# Nanobody design review: a DUF2283 domain-containing protein

The starting design is a 124-residue nanobody (VHH) that sits against strands and loops of a DUF2283 domain-containing protein from Candidatus Woesearchaeota.

Target sequence: MMKITYDKDADAAYIYLAEPSRKSKKTKEVKKHIILDFDEEGILIGVEVLYASKHLPKETLVKAEKLVV

Starting design: QVQLQESGGGLVQPGGSLRLSCAASGFDFSVSYMSWVRQAPGEGREWVSDIGRSGGETFYADSVKGRFTIARDNVKNTLYLLMDSLKSDDTAVYYCARGTMRNLGGGGDNYLHWGQGTQVTVSS

Structure prediction before any mutation:
């Protein structure tokens, strides 16, 4: 199941492309404020987006699960 | 240019205390997840602790719970590790690291950015 969390106070979002328990083996910043997490097989399992209000569609953020961490 | 610079390591007796610092620059520290990871001689890296963006949510490896405290100062862009009740098993190089949400709670084996490390030696 795909899930998006949004921390409104930090303006940061995390897009889960695999279960949250799946371990990240490699992390890479591909663009300022866009960070990719990959598993040991090189499969993209998540995307962290900083300053999410400027980098993601507003309708996506409205639907995101709110997170305070 | 990203820099993470640890300091505060040294030689200490068992039962002693140390405070590690990590000065961060070149990225937005206040919105980043930060971690401490250590590596003993001849061993792999061992996750020690994570802290959330605001400093309110903290996570610890079982081996350090109750003895170590992670903290951050988002005004000074500095990460801290307060180490109490030190044991010989805590001897290691301690690294400051920047991660993602996947790293919180000891998730994942790799971090986006790493410091150079500071040596902590616990010896009688």
């Amino acid at each position: 199941m795909m899930k998006i969390t949004y921390d409104k106070d930090a303006d940061a979002a995390y897009i889960y492309l695999a279960e949250p328990s799946r371990k990240s083996k490699k992390t890479k910043e591909v663009k300022k404020h866009i960070i990719l997490d990959f598993d040991e097989e090189g499969i993209l399992i998540g995307v962290e987006v900083l300053y999410a209000s400027k980098h993601l569609p507003k309708e996506t953020l409205v639907k995101a699960e709110k997170l305070v961490v | 240019q990203v820099q993470l610079q640890e300091s505060g390591g040294g030689l200490v007796q068992p039962g002693g205390s140390l405070r590690l610092s990590c000065a961060a620059s070149g990225f937005d520290f206040s919105v980043s997840y930060m971690s401490w990871v250590r590596q003993a001689p001849g061993e792999g890296r061992e996750w020690v602790s994570d802290i959330g963006r605001s400093g309110g949510e903290t996570f610890y490896a079982d081996s350090v719970k109750g003895r170590f405290t992670i903290a951050r100062d988002n005004v000074k862009n500095t990460l801290y590790l307060l180490m109490d009740s030190l044991k010989s098993d805590d001897t290691a190089v301690y690294y400051c690291a920047r991660g993602t949400m996947r790293n919180l709670g000891g998730g994942g084996d790799n971090y986006l950015h790493w410091g150079q490390g500071t040596q902590v030696t616990v010896s009688s």

Nothing here is measured; all structures and outcomes are predictions. Numbering runs sequentially along each chain rather than by an antibody scheme.

CDR3 makes most of the contacts. Its R102 lies against target Y14, Y16 and I45 and hydrogen-bonds to the backbone of the target's A18–R22 loop. Binder T100, M101, D109 and L112 hold the surrounding surface. In CDR1, D28 and V31 meet target Y51 and L50. In CDR2, R53 forms a salt bridge with target E48, and E57 rests on target V69.

Each trial mutates the best design so far, called the parent sequence, and only an improvement replaces it.

## 1. G52W/G108Y

G52W/G108Y is predicted to render the binder less potent. Both glycines only graze the target, G52 at target V69 and G108 at target K23 and S24. Aromatic rings may crowd these sites, but the variant has no reliable pose to confirm it.

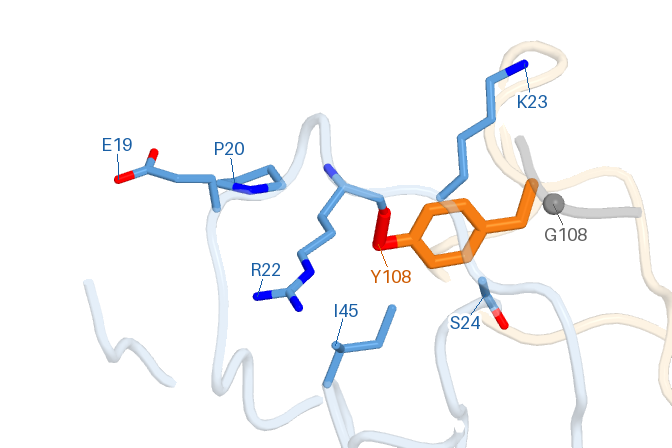
G108Y near target K23 and S24, with the old residue gray, the new side chain orange and target residues blue. Each close-up shows one of several predicted models, with close polar atoms joined by dashes; the text counts only contacts that most of the models share.

## 2. Y33H/R53Y/R102Y

The model says Y33H/R53Y/R102Y weakens the interface. Binder Y33 makes little contact in the parent sequence, whereas both arginines make polar interactions. Tyrosine can neither form R53's salt bridge nor match R102's spread of hydrogen-bond donors. Either loss could matter, though the new pose is uncertain.

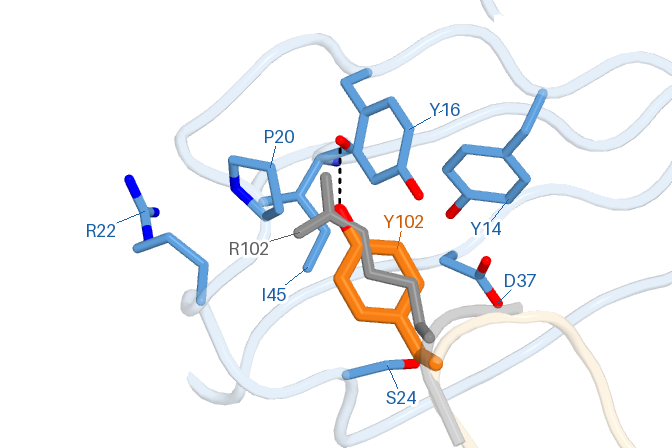
R102Y among target Y14, Y16, D37 and I45.

## 3. T100L/R102S/D109W

T100L/R102S/D109W likely gives a poorer binder than the parent sequence. It removes T100's hydroxyl, which bonds to target D37, most of R102's reach, and D109's charge opposite target K25. With no dependable pose, the cost cannot be divided among them.

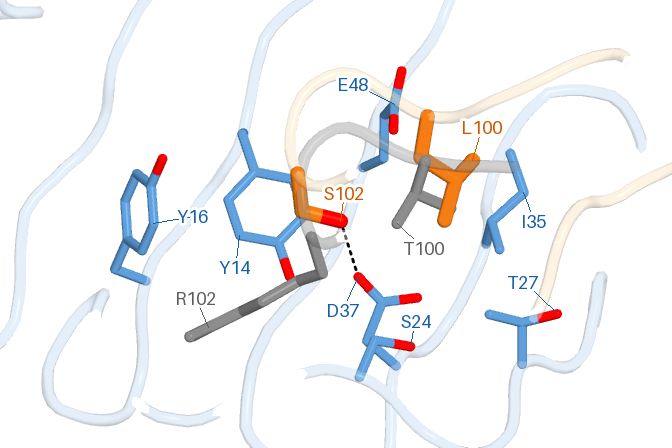
R102S and T100L near target Y14, I35 and D37.

## 4. L104R/G108D

In terms of binding, L104R/G108D presumably leaves the binder on par with the parent sequence, which stays. Both original residues merely brush the target, which may explain why charges are tolerated. Where the new side chains settle is unclear.

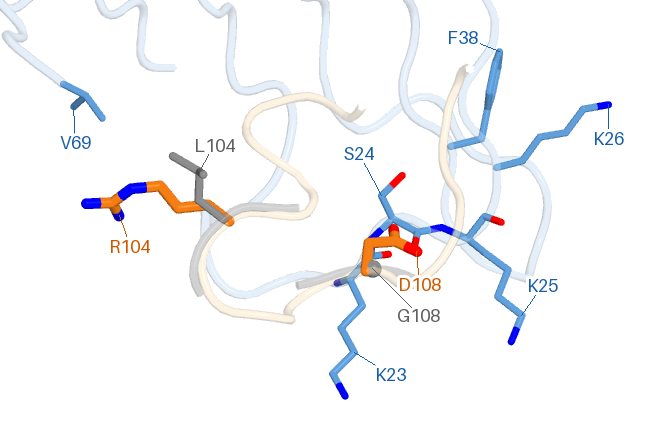
G108D and L104R laid onto the parent sequence's pose, with target K23, S24 and V69.

## 5. T100Y/G108Q

T100Y/G108Q is expected to render the binder less potent. T100 fits against target D37, and tyrosine would carry its hydroxyl much farther out on a bulky ring. That is a plausible cause, but the variant cannot be placed reliably and G108Q may contribute.

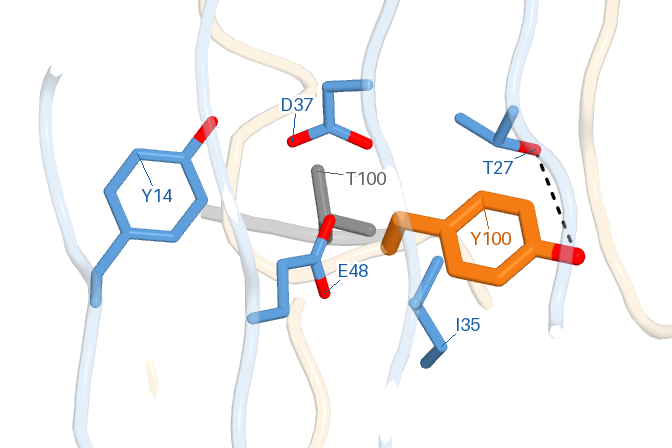
T100Y beside target Y14, I35, D37 and E48.

## 6. R102E/G108A/L112S

According to the model, R102E/G108A/L112S weakens the interface. No trustworthy pose emerges, but glutamate would bring negative charge toward target D37 and could not donate R102's hydrogen bonds. Serine would also give up much of L112's contact with target T27, K28, E29 and I35.

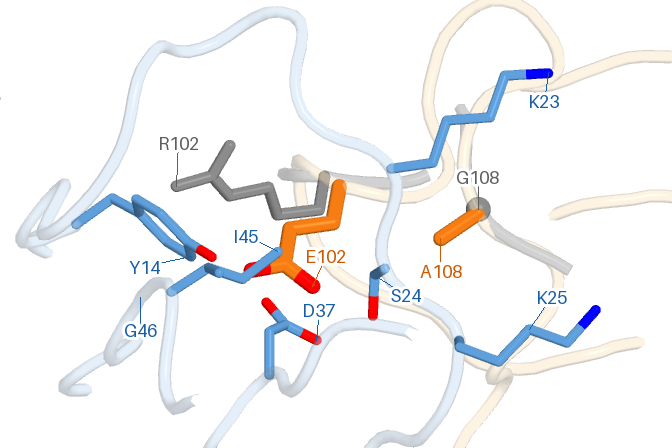
R102E and G108A laid onto the parent sequence's pose, with target Y14, S24 and D37.

## 7. Y33A/R102Y/N110M

With Y33A/R102Y/N110M, the design is likely a poorer binder than the parent sequence. Binder Y33 and N110 only skim the target, so suspicion falls on the loss of R102's hydrogen bonds. The variant's geometry is unresolved, and the arginine's share is not isolated.

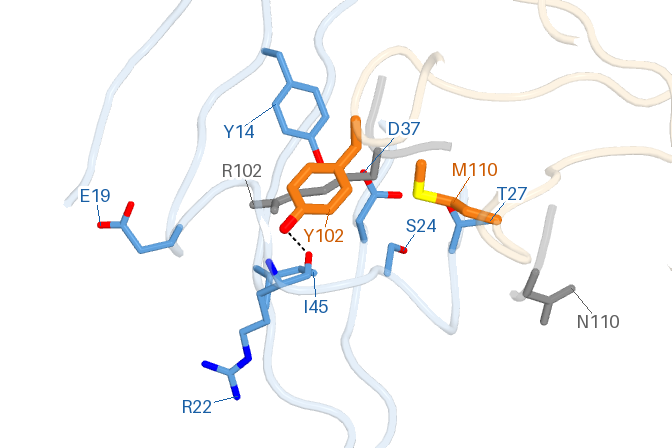
R102Y and N110M with target Y14, R22, S24 and T27.

## 8. V31I/G52R/D109E

For binding, V31I/G52R/D109E presumably puts the design level with the parent sequence, and it is not kept. Binder E109 preserves the backbone hydrogen bond to target S24 and the salt bridge to target K25. Position 31 shifts from target L50 to A10 and Y51, while binder R52 hardly reaches the target. Binder R53 trades target E48 for D9 and binder Y33 bonds to target D7, but CDR3 loses some packing. These changes may cancel.

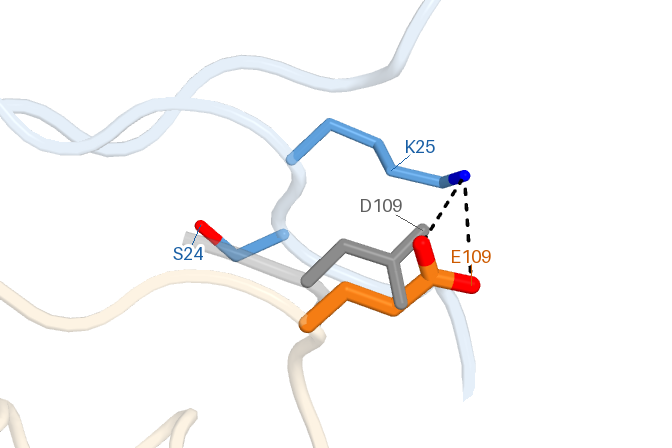
D109E beside target S24 and K25.

## 9. R53L/L104F/G108S

R53L/L104F/G108S is predicted to render the binder neither more nor less potent, so the parent sequence stands. Leucine cannot keep R53's salt bridge to target E48, which suggests that the bridge is dispensable. The pose is too uncertain to exclude compensation by the other mutations.

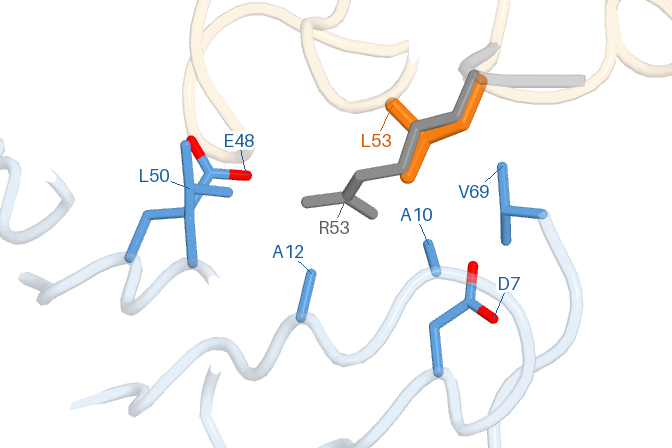
R53L laid onto the parent sequence's pose, near target D7, A10 and E48.

## 10. T100N/L112T

The model says T100N/L112T weakens the interface. Asparagine changes the shape and hydrogen-bonding geometry offered to target D37, and threonine offers less nonpolar surface than leucine to target I35 and its neighbours. Poorer packing is a reasonable inference, without a firm pose to check it against.

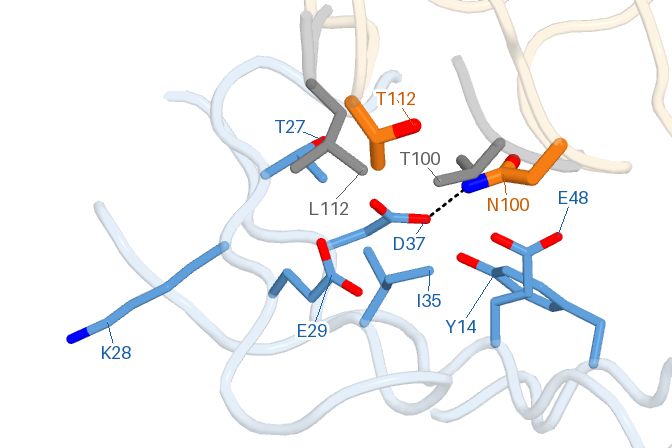
T100N and L112T with target T27, E29, I35 and D37.

## 11. D28T/G52R/E57K

D28T/G52R/E57K likely makes a better binder, and the variant becomes the parent sequence. Positions 52 and 57, previously beside target V69, now form salt bridges: R52 with target D7 and K57 with target D9. Binder Y33 also bonds to target D7. Matching this acidic patch with positive charge seems to outweigh the lost hydrogen bonds to target Y51 and D37 and the lost bridge to target E48, though no mutation can be credited alone.

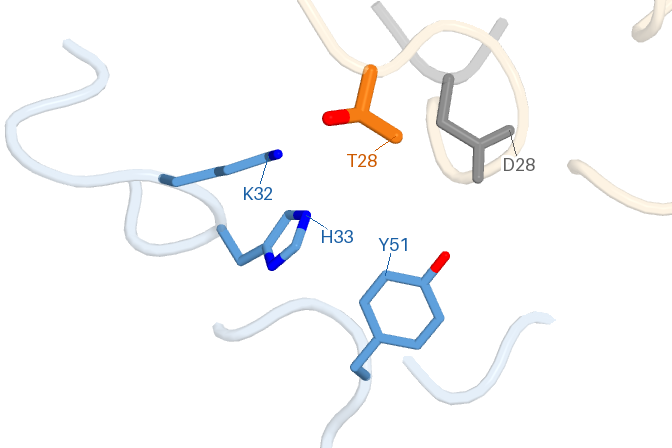
D28T near target K32, H33 and Y51.

## 12. F29I/V31G/L104Y

In terms of binding, F29I/V31G/L104Y presumably makes the binder far inferior to the parent sequence. Glycine removes the V31 side chain that now rests on target Y51. Binder F29 has no lasting target contact but may support CDR1 from within, and binder L104 touches only lightly. Without a reliable pose, the contacts do not explain so large a drop.

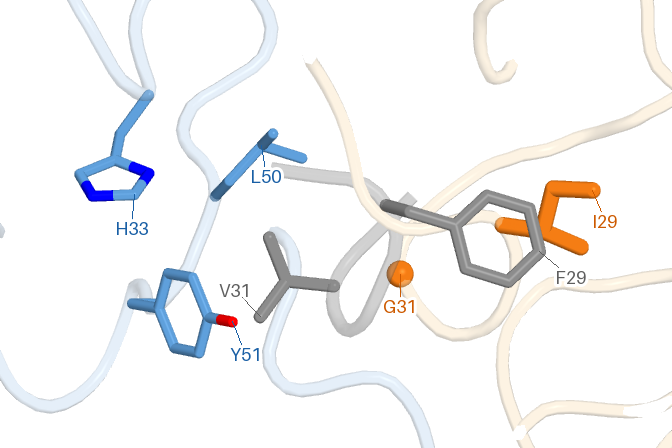
V31G and F29I with target H33, L50 and Y51.

## 13. Y33W/R98G

Y33W/R98G is expected to render the binder far less potent. In the parent sequence, Y33 bonds to target D7 and fits against target A10, A12 and E48, while R98 pairs with target E29. Tryptophan is larger and lacks the hydroxyl; glycine removes the charge and may loosen the base of CDR3. The resulting pose is uncertain.

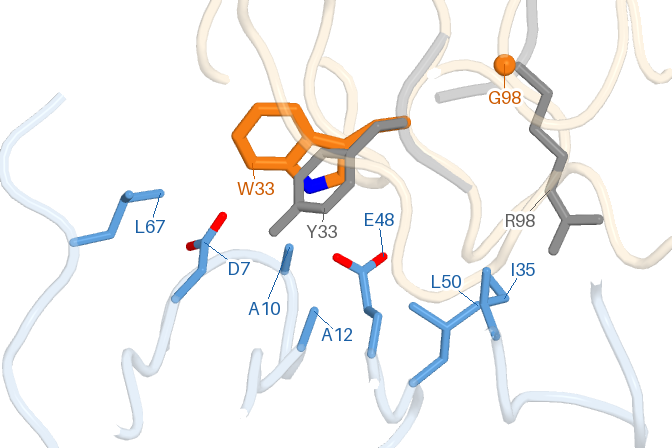
Y33W and R98G laid onto the parent sequence's pose, with target D7, A12, I35 and E48.

## 14. T28D/R53G

The model says T28D/R53G greatly strengthens the interface, and both mutations carry forward. The restored D28 hydrogen-bonds to target H33, which threonine only grazes. G53 gives up arginine's packing and hydrogen bond at target A10, and binder R102 loses packing on target D37. The new bond may help, and glycine may relieve crowding beside binder R52, but the contacts alone do not account for the size of the gain.

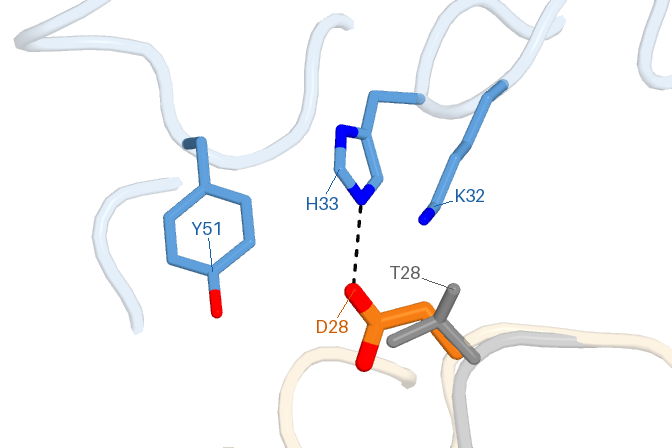
T28D beside target K32, H33 and Y51.

## 15. R52Y/G99D/D109E

R52Y/G99D/D109E likely yields a poorer binder than the parent sequence. Binder Y52 replaces the salt bridge to target D7 with a hydrogen bond and packing, while binder Y33 loses its own bond to that residue. E109 lacks aspartate's contacts with target K23 and S24. Binder D99 finds no steady partner, and its charge may be unwelcome near target E48.

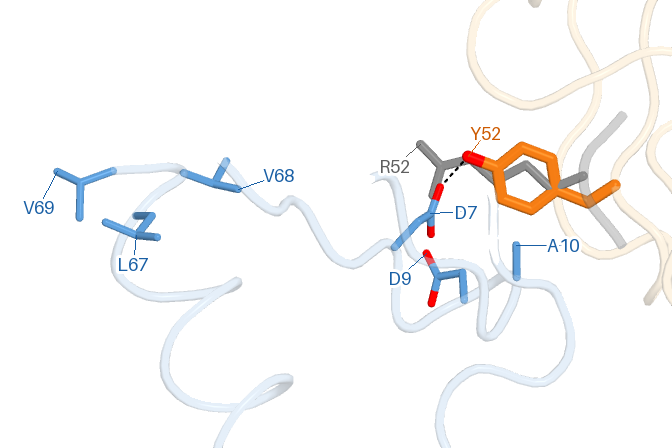
R52Y near target D7, D9 and A10.

## 16. L104F/D109H

As a binder, the L104F/D109H variant is presumably inferior to the parent sequence. Neither new side chain holds the target steadily, so position 109 loses its packing and its bond to the backbone of target S24. Binder R52 gains a bridge to target D9, apparently too little to offset this and the packing lost on target L67 and V69.

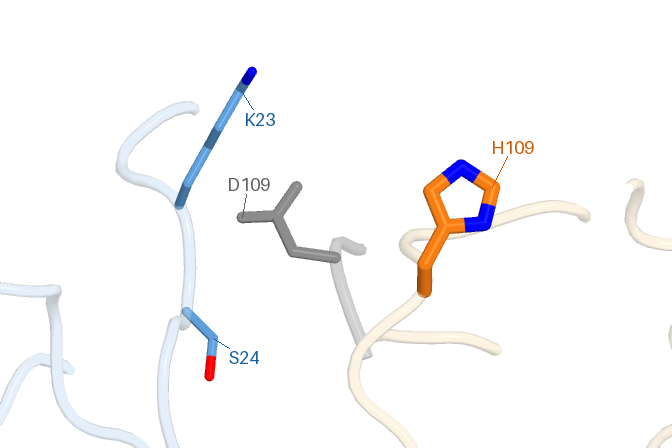
D109H with target K23 and S24.

## 17. D28Y/D109W/N110Y

D28Y/D109W/N110Y is predicted to render the binder far less potent. The original residues hydrogen-bond to target H33, S24 and T27, respectively. Their aromatic replacements lose these bonds and lie against target K32, K23 and K25. Small polar or acidic residues probably suit these lysine-rich edges better, and polar contacts gained elsewhere do not appear to compensate.

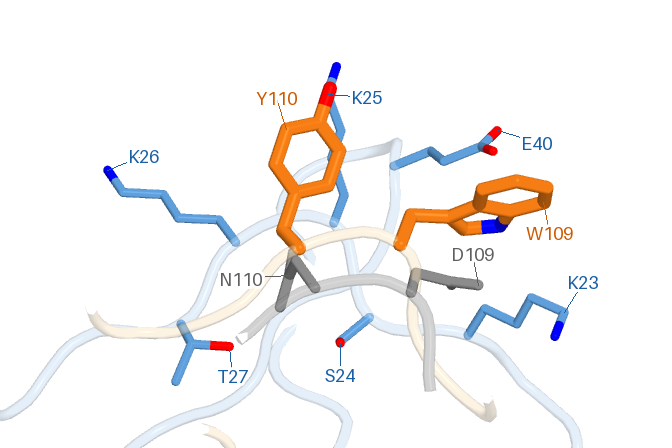
N110Y and D109W along target K23, S24, K25 and T27.

## 18. R52G/S54G/D109E

The model says R52G/S54G/D109E strengthens the interface, and the mutations are kept. G52 gives up the salt bridge to target D7, but binder K57 takes it over and binder Y33 packs there too. Position 54 remains a light contact. E109 exchanges contacts with target K23 and S24 for a bridge to target K25, while binder R102 loses one to target D37. A less crowded CDR2, the new charge pairs, or both may explain the gain.

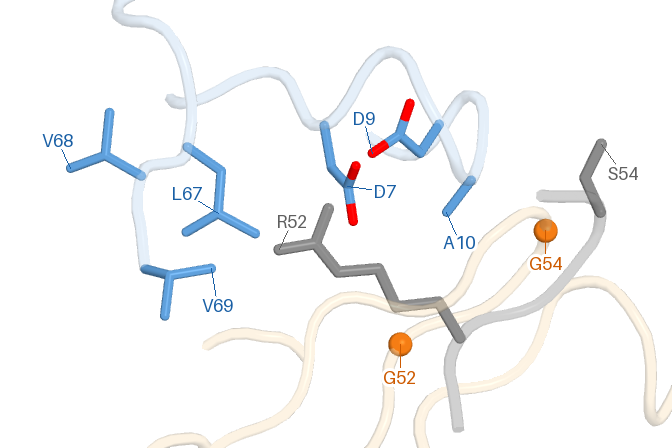
R52G and S54G near target D7, D9 and A10.

## The best design and what the target wants

The best design carries R53G/S54G/E57K/D109E relative to the start. It is predicted to bind far better, and its interface is modelled with confidence.

Final sequence: QVQLQESGGGLVQPGGSLRLSCAASGFDFSVSYMSWVRQAPGEGREWVSDIGGGGGKTFYADSVKGRFTIARDNVKNTLYLLMDSLKSDDTAVYYCARGTMRNLGGGGENYLHWGQGTQVTVSS

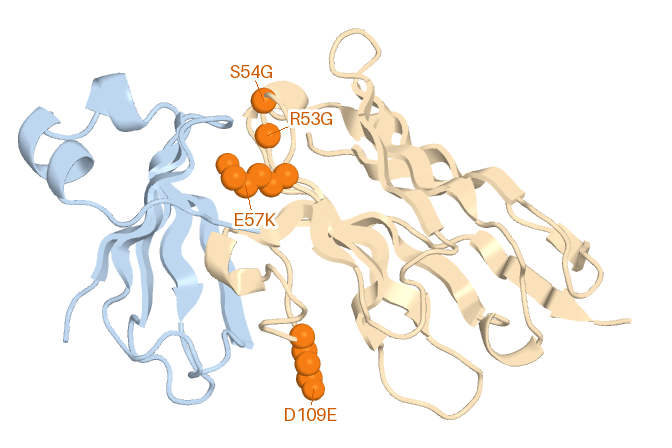
The final complex, with the target pale blue, the binder pale orange and side chains that differ from the start as orange spheres.

The predictions favor a CDR3 built around R102, which lies against target Y14, Y16 and I45 and donates hydrogen bonds to the target backbone. Every variant lacking it fares worse, although always with other mutations present. Around it, they favor compact, polar T100 at target D37, nonpolar M101 against target Y14 and L67, and nonpolar L112 against target I35.

Farther out, the predictions favor matched charges: binder K57 with target D7 and D9, binder R98 with target E29, and an acid at binder position 109 near target K25. Binder N110 adds a hydrogen bond to that lysine's backbone. CDR1 supplies hydrogen bonds from D28 and Y33 to target Y51 and D7, with nonpolar V31 against target L50 and Y51. Binder positions 52 to 54 appear to need no side chains in this setting.

The changes to avoid, as far as combined mutations can show, are replacing binder R102, enlarging T100, shortening L112, stripping V31 or R98 to glycine, and putting aromatic rings at binder positions 28, 109 and 110.